Nanobody design against ribosomal protein L7/L12

The nanobody covered a mostly helical surface of 50S ribosomal protein L7/L12 from Candidatus Karelsulcia muelleri, where leucines lay among lysines and glutamates beside a short loop and a strand.

Target sequence: MKIKKIAKELVSLTVLQINELSKILHEKYGIDDISLTTNTQNPQTSAHQKTKEKVQTKFDLILKTPGQSKLAVIKLIRSLTGHGLKDSKELVDKVPSIIKSNLNKAEAELLIKEFYKIGALAELK

Starting binder sequence: QVQLQESGGGLVQAGGSLRLSCAASGYSIFLLNVGWYRQAPGKEREFVAAIGTFGNAKYADSVKGRFTISRDNAKNTVYLQMNSLKPEDTAVYYCAAKDLIADEYDYWGQGTQVTVSS

The predicted pose of the binder on its target:
Amino acid sequence: MKIKKIAKELVSLTVLQINELSKILHEKYGIDDISLTTNTQNPQTSAHQKTKEKVQTKFDLILKTPGQSKLAVIKLIRSLTGHGLKDSKELVDKVPSIIKSNLNKAEAELLIKEFYKIGALAELK
Amino acid sequence: QVQLQESGGGLVQAGGSLRLSCAASGYSIFLLNVGWYRQAPGKEREFVAAIGTFGNAKYADSVKGRFTISRDNAKNTVYLQMNSLKPEDTAVYYCAAKDLIADEYDYWGQGTQVTVSS
């Protein structure tokens, strides 16, 4: 009964009224901006991922394939490592190859994006 | 848009030391090659030092052993430690940066004056 009335009223709200309701929920009840956009996630397959103990904090950046633009990949490796052309080309030719060890996750993910931008595939291990 | 701001210049006696700072904003220095150039009055701008993402440093022959380039990614800042300064080191020092795959340094600071007196 009550819930059906509340649902009917919620459907009637304008965008401005929904924004105001979101603000009140955040301010008065401590509900973070998780979303008042319709969030229909199933119960809690994501919750068990949060119960993992210490996660790996140091990663190796591995070049898996240079893709179609080997020259661009060689340039990127030279810029990152400071290696000469010969050493950088060797890393590109002998894939899978380690580009750098002991990166944190954020650093490694930024670099994977840079390789992806030029058509290469890199991974964390 | 990368913006670079140098600081730490000034007047120092020969044999003294200074540390220059290059603070970057608008982009992470982790994804840039960063270097220092200098220009004395009436002379061409010349390379001083550069540092890559993984900390590999290069130096001009004239400053090797006296200058040390370093980076602090948490502060988004690159440093040039200048020791055993000589009057010949007097110049405006410029911080410069480029994207990792760029051929040229496209981002430049305004410069900071370093004057080494006899």

All structures and outcomes were computed predictions, not measurements. Residues are numbered sequentially along each chain, without an antibody scheme. Every replacement was made in the binder, and each design was compared with the parent sequence, meaning the best one so far.

The first design changed phenylalanine 30 to leucine in CDR1, the first binding loop, where the ring had rested against target Glu107, Leu110 and Leu111. The predicted effect on binding was a reduction. Leucine reached the same residues, but probably covered them less fully than the broad ring.

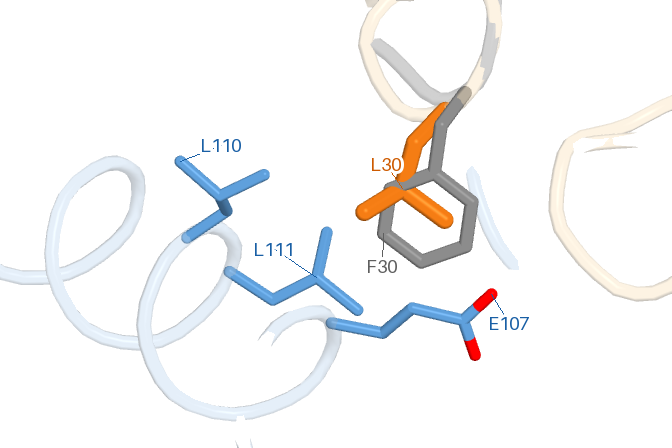
Phenylalanine 30 (gray) to leucine (orange), with target Glu107, Leu110 and Leu111 in blue. Dashes in these pictures mark polar contacts in a single prediction; the discussion ignores those that don't recur across predictions.

Next, leucine 31 to methionine was paired with phenylalanine 54 to leucine. Leu31 had touched target Glu114, while Phe54, in CDR2, had lain against target Leu80, Thr81, Lys100 and Leu111. Predicted binding was greatly diminished. The binder could not be placed reliably, and this pair alone could not show which replacement was responsible.

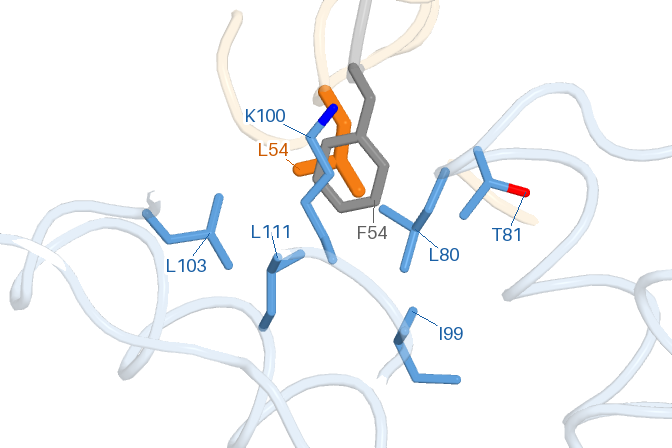
Phenylalanine 54 to leucine, with target Leu80, Thr81, Lys100 and Leu111.

The binder was then altered by phenylalanine 54 to leucine together with isoleucine 101 to tryptophan, at a CDR3 position that had touched target Leu76. Its modelled grip was greatly loosened. Again no dependable complex emerged, casting suspicion on the shared replacement.

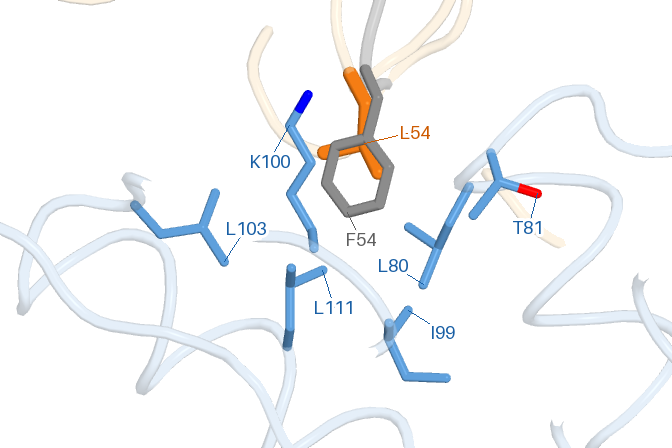
Phenylalanine 54 to leucine, near target Leu80, Ile99, Leu103 and Leu111.

Phenylalanine 54 to leucine was also tried alone. Besides its packing, the old residue had made a backbone-to-backbone hydrogen bond with target Leu80. Much weaker binding was computed, with no clear placement. This replacement was therefore sufficient for a large loss, suggesting that the site needed the ring's size or flat shape as well as its hydrophobicity.

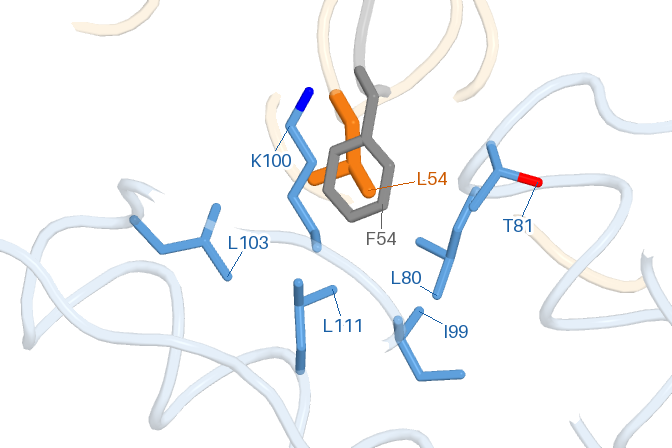
Phenylalanine 54 to leucine, beside target Leu80, Thr81 and Leu111.

Changing phenylalanine 54 to aspartate put a charge where the ring had met target Leu80 and Leu111. The predicted effect was a large reduction in binding. The new contacts were uncertain, but a short carboxylate would be costly to strip of water among leucines.

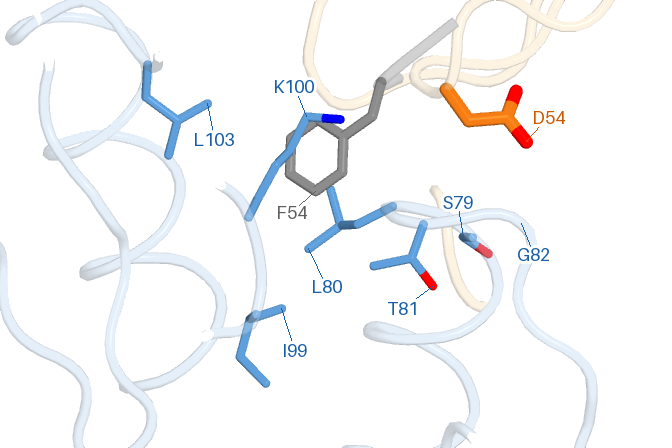
Phenylalanine 54 to aspartate, with target Leu80, Thr81 and Lys100.

Phenylalanine 54 to glutamine offered the same site a neutral, polar side chain. Modelled binding was greatly diminished, and the binder's position was unresolved. Charge alone thus seemed unlikely to explain the aspartate result, since all these variants had lost the ring.

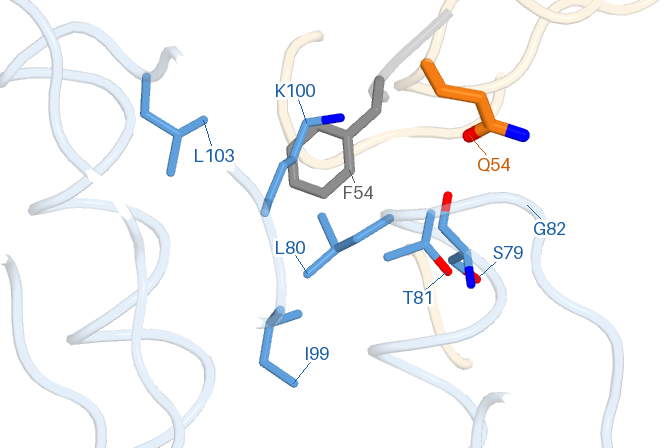
Phenylalanine 54 to glutamine, with target Leu80, Thr81 and Lys100.

In CDR3, leucine 100 to phenylalanine altered a residue that had touched target Leu76, Ser79 and Leu80, with its backbone hydrogen-bonded to Ser79. The predicted grip was loosened. The ring additionally reached target Glu114, but the hydrogen bond disappeared, as did binder Ile101's contact with target Leu76 and binder Asp103's salt bridge to target Lys75. The extra bulk may have displaced the loop.

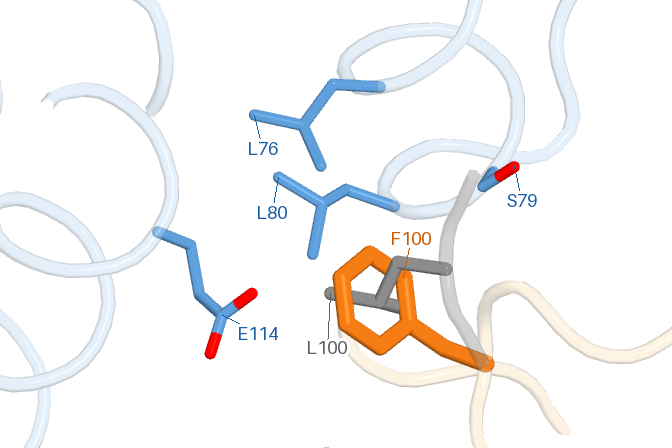
Leucine 100 to phenylalanine, with target Leu76, Ser79, Leu80 and Glu114.

Leucine 31 to phenylalanine, beside target Glu114, came with asparagine 56 to lysine, at a CDR2 position that had touched target Thr81 and Gly82. Much weaker binding was computed. With no reliable arrangement to inspect, the loss could not be traced to either replacement.

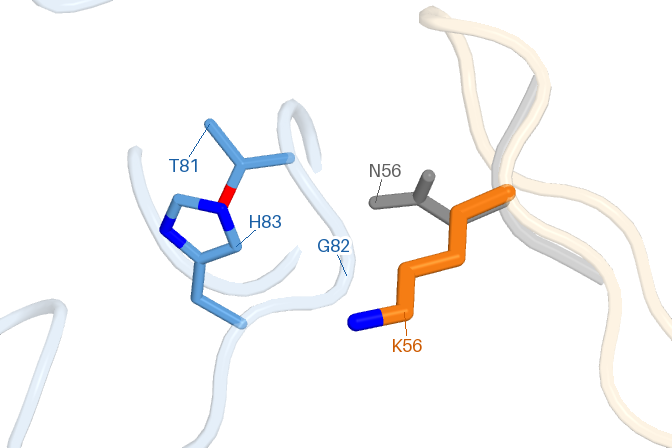
Asparagine 56 to lysine, with target Thr81, Gly82 and His83.

Threonine 53 to phenylalanine enlarged a CDR2 residue that had leaned on target Leu80. The effect on predicted binding was a large reduction. No trustworthy complex was obtained, though a plausible explanation was too little room for a ring.

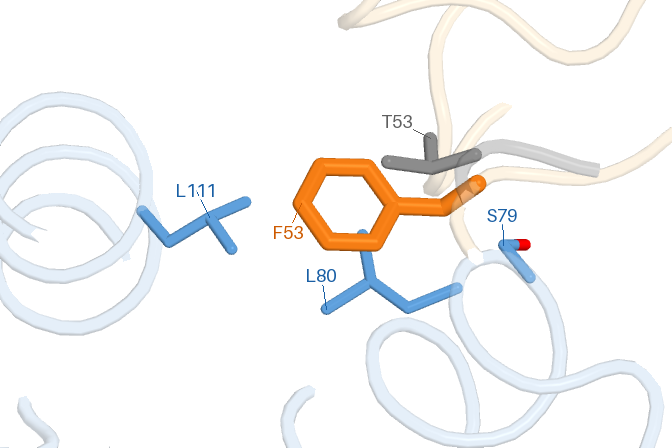
Threonine 53 to phenylalanine, laid onto the parent's pose, with target Ser79, Leu80 and Leu111.

Another design combined asparagine 56 to arginine, beside target Thr81 and Gly82, with isoleucine 101 to leucine, beside target Leu76. Predicted binding was enhanced, and this became the parent sequence. Arg56 kept the old contacts and extended to hydrogen-bond with target His83. Leu101 touched target Lys75 as well as Leu76, with a backbone hydrogen bond to the lysine, while binder Asn33 gained a hydrogen bond to the backbone of target Ser79. Arginine's reach or leucine's different branching could have helped, but neither was tested alone.

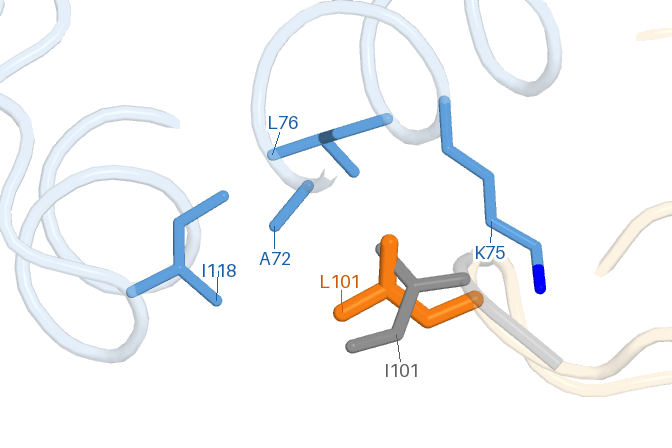
Isoleucine 101 to leucine, with target Ala72, Lys75, Leu76 and Ile118.

The binder was next altered by serine 28 to threonine, at a CDR1 position without consistent target contact. Its modelled grip was tightened, and the replacement was carried forward. Threonine made no lasting contact either, so the interface did not explain the gain.

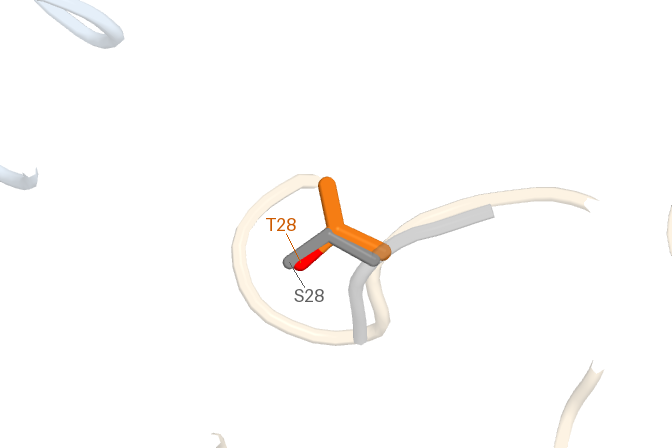
Serine 28 to threonine, with no target residue close enough to draw.

Glycine 52 to alanine added a methyl group in CDR2, where glycine had only grazed target Ser79 and Leu80. Tighter binding was computed, and alanine joined the parent sequence. It brushed those residues plus target Thr81 and Gly82. It may have filled a small gap or restrained the loop, since alanine allows less backbone freedom than glycine.

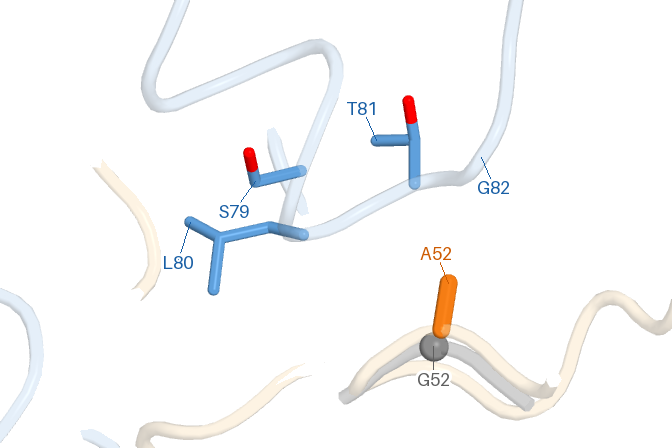
Glycine 52 to alanine, with target Ser79, Leu80, Thr81 and Gly82.

Leucine 31 to phenylalanine, beside target Glu114, was then paired with leucine 100 to isoleucine, over target Leu76, Ser79 and Leu80. The predicted effect was a reduction in binding. Phe31 added target Leu110 and Ile100 kept the old contacts, but binder Leu101 lost its hold on target Lys75, and binder Thr53 lost a backbone hydrogen bond it had by then formed with target Leu80. Either replacement might have shifted the loops.

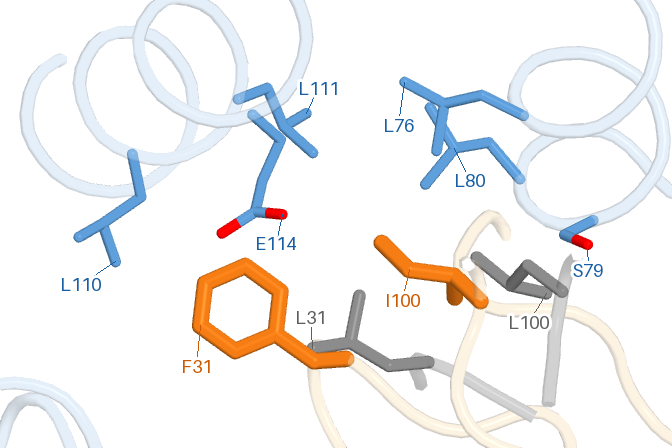
Leucine 100 to isoleucine and leucine 31 to phenylalanine, with target Leu76, Ser79, Leu80, Leu110 and Glu114.

Phenylalanine 30 to arginine replaced the ring lying against target Glu107 and Leu111. Modelled binding was diminished. Arginine formed a salt bridge with that glutamate but gave up the packing, suggesting that the charge pair was worth less than the ring's nonpolar cover.

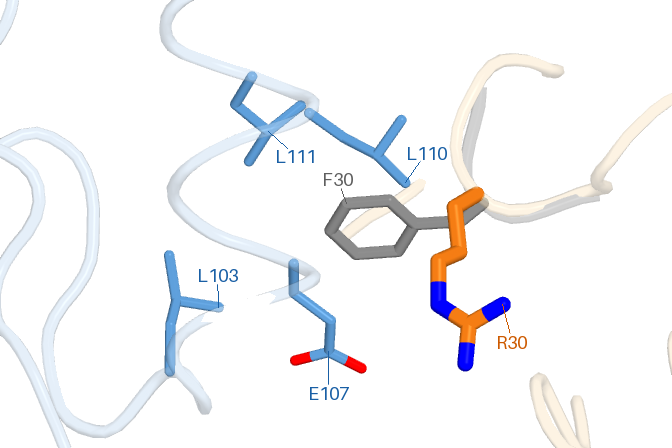
Phenylalanine 30 to arginine, with target Glu107, Leu110 and Leu111.

Threonine 53 to leucine altered the residue that both touched target Leu80 and hydrogen-bonded to its backbone. The predicted grip was greatly loosened. Leucine kept both interactions and also reached target Leu111, so the contacts did not account for the loss. As with phenylalanine here, a larger side chain may have strained the loop.

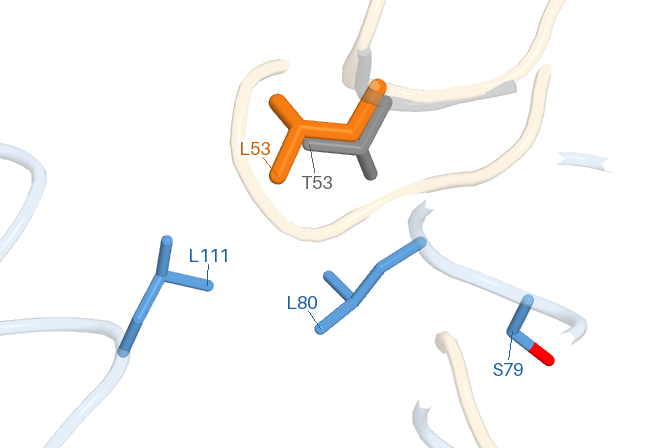
Threonine 53 to leucine, with target Ser79, Leu80 and Leu111.

Phenylalanine 54 to valine shortened the side chain set among target Leu80, Thr81, Lys100 and Leu111. Much weaker binding was computed. Valine retained most contacts and added a backbone hydrogen bond to target Lys100, but no longer reached Leu111. This again suggested that the site needed the full ring.

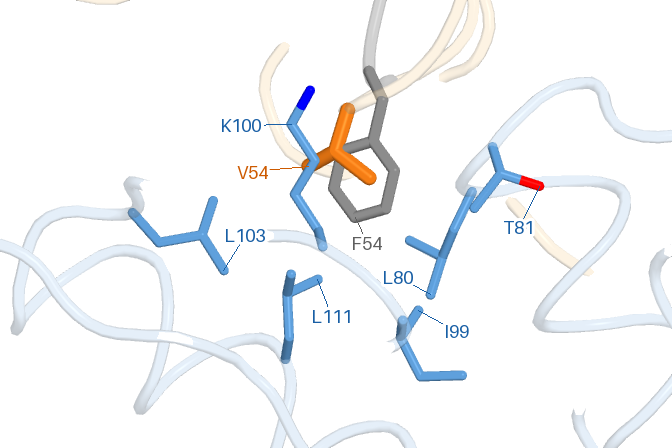
Phenylalanine 54 to valine, with target Leu80, Thr81, Lys100 and Leu111.

Alanine 102 to arginine changed a CDR3 residue that had only skimmed target Lys75. The predicted effect was about neutral, and the parent sequence was retained. Binder Leu101 lost its hydrogen bond to that lysine, and arginine found no regular partner, perhaps because it faced the solvent.

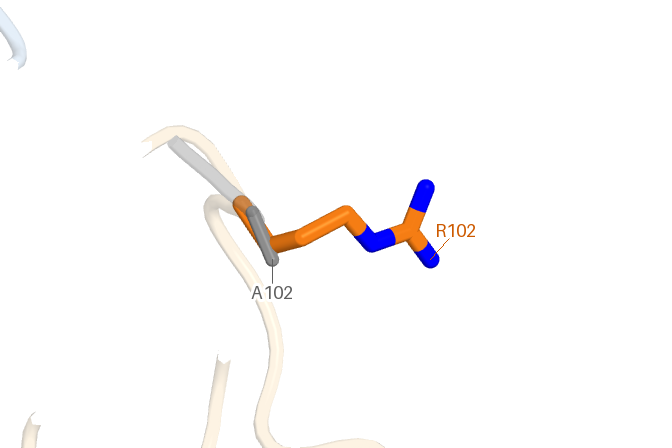
Alanine 102 to arginine, with no target residue close enough to draw.

Alanine 102 to tryptophan put a large ring at the same position near target Lys75. Predicted binding was diminished. Tryptophan hardly met the lysine, and binder Leu101 no longer rested against it, so the rigid bulk may have disturbed its neighbor while adding little.

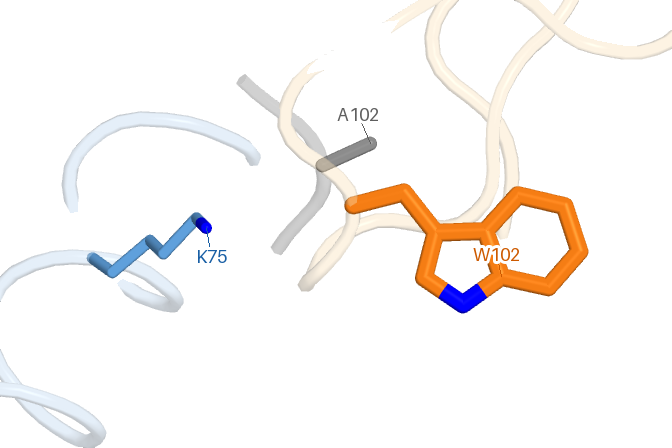
Alanine 102 to tryptophan, with target Lys75.

The best design overall carried serine 28 to threonine, glycine 52 to alanine, asparagine 56 to arginine and isoleucine 101 to leucine. It was predicted to bind far better than the starting binder, with a confidently modelled interface.

Final binder sequence: QVQLQESGGGLVQAGGSLRLSCAASGYTIFLLNVGWYRQAPGKEREFVAAIATFGRAKYADSVKGRFTISRDNAKNTVYLQMNSLKPEDTAVYYCAAKDLLADEYDYWGQGTQVTVSS

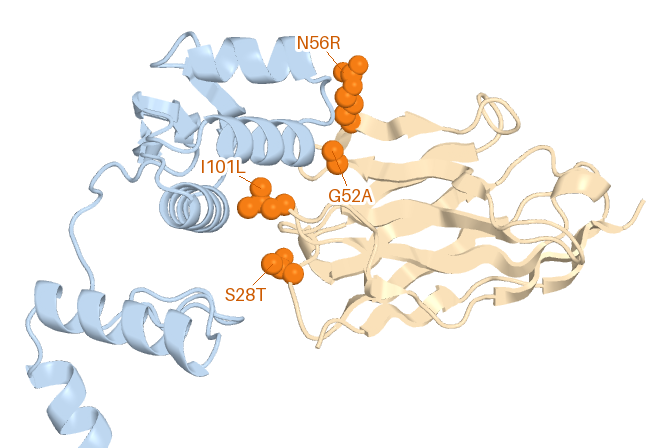
The final complex, with the target pale blue, the binder pale orange and the replaced side chains as orange spheres.

Taken together, the predictions favored a binder that covered the target's leucines with closely fitted side chains. Binder Phe54, against target Leu80 and Leu111, tolerated none of the smaller or polar substitutes tried, and binder Phe30 did better than leucine or arginine. CDR2 did best with compact Ala52 and Thr53, and CDR3 with Leu100 over target Leu76, Ser79 and Leu80. Binder Arg56 and Leu101 were favored as a pair, and Thr28 for no evident reason. Hydrogen bonds to target Ser79 and Leu80, binder Leu31 against target Glu114, and the salt bridge from binder Asp103 to target Lys75 rounded out the interface. The predictions argued against removing either ring, enlarging binder position 53, or placing aromatic bulk at binder positions 100 and 102, even when a replacement brought new contacts.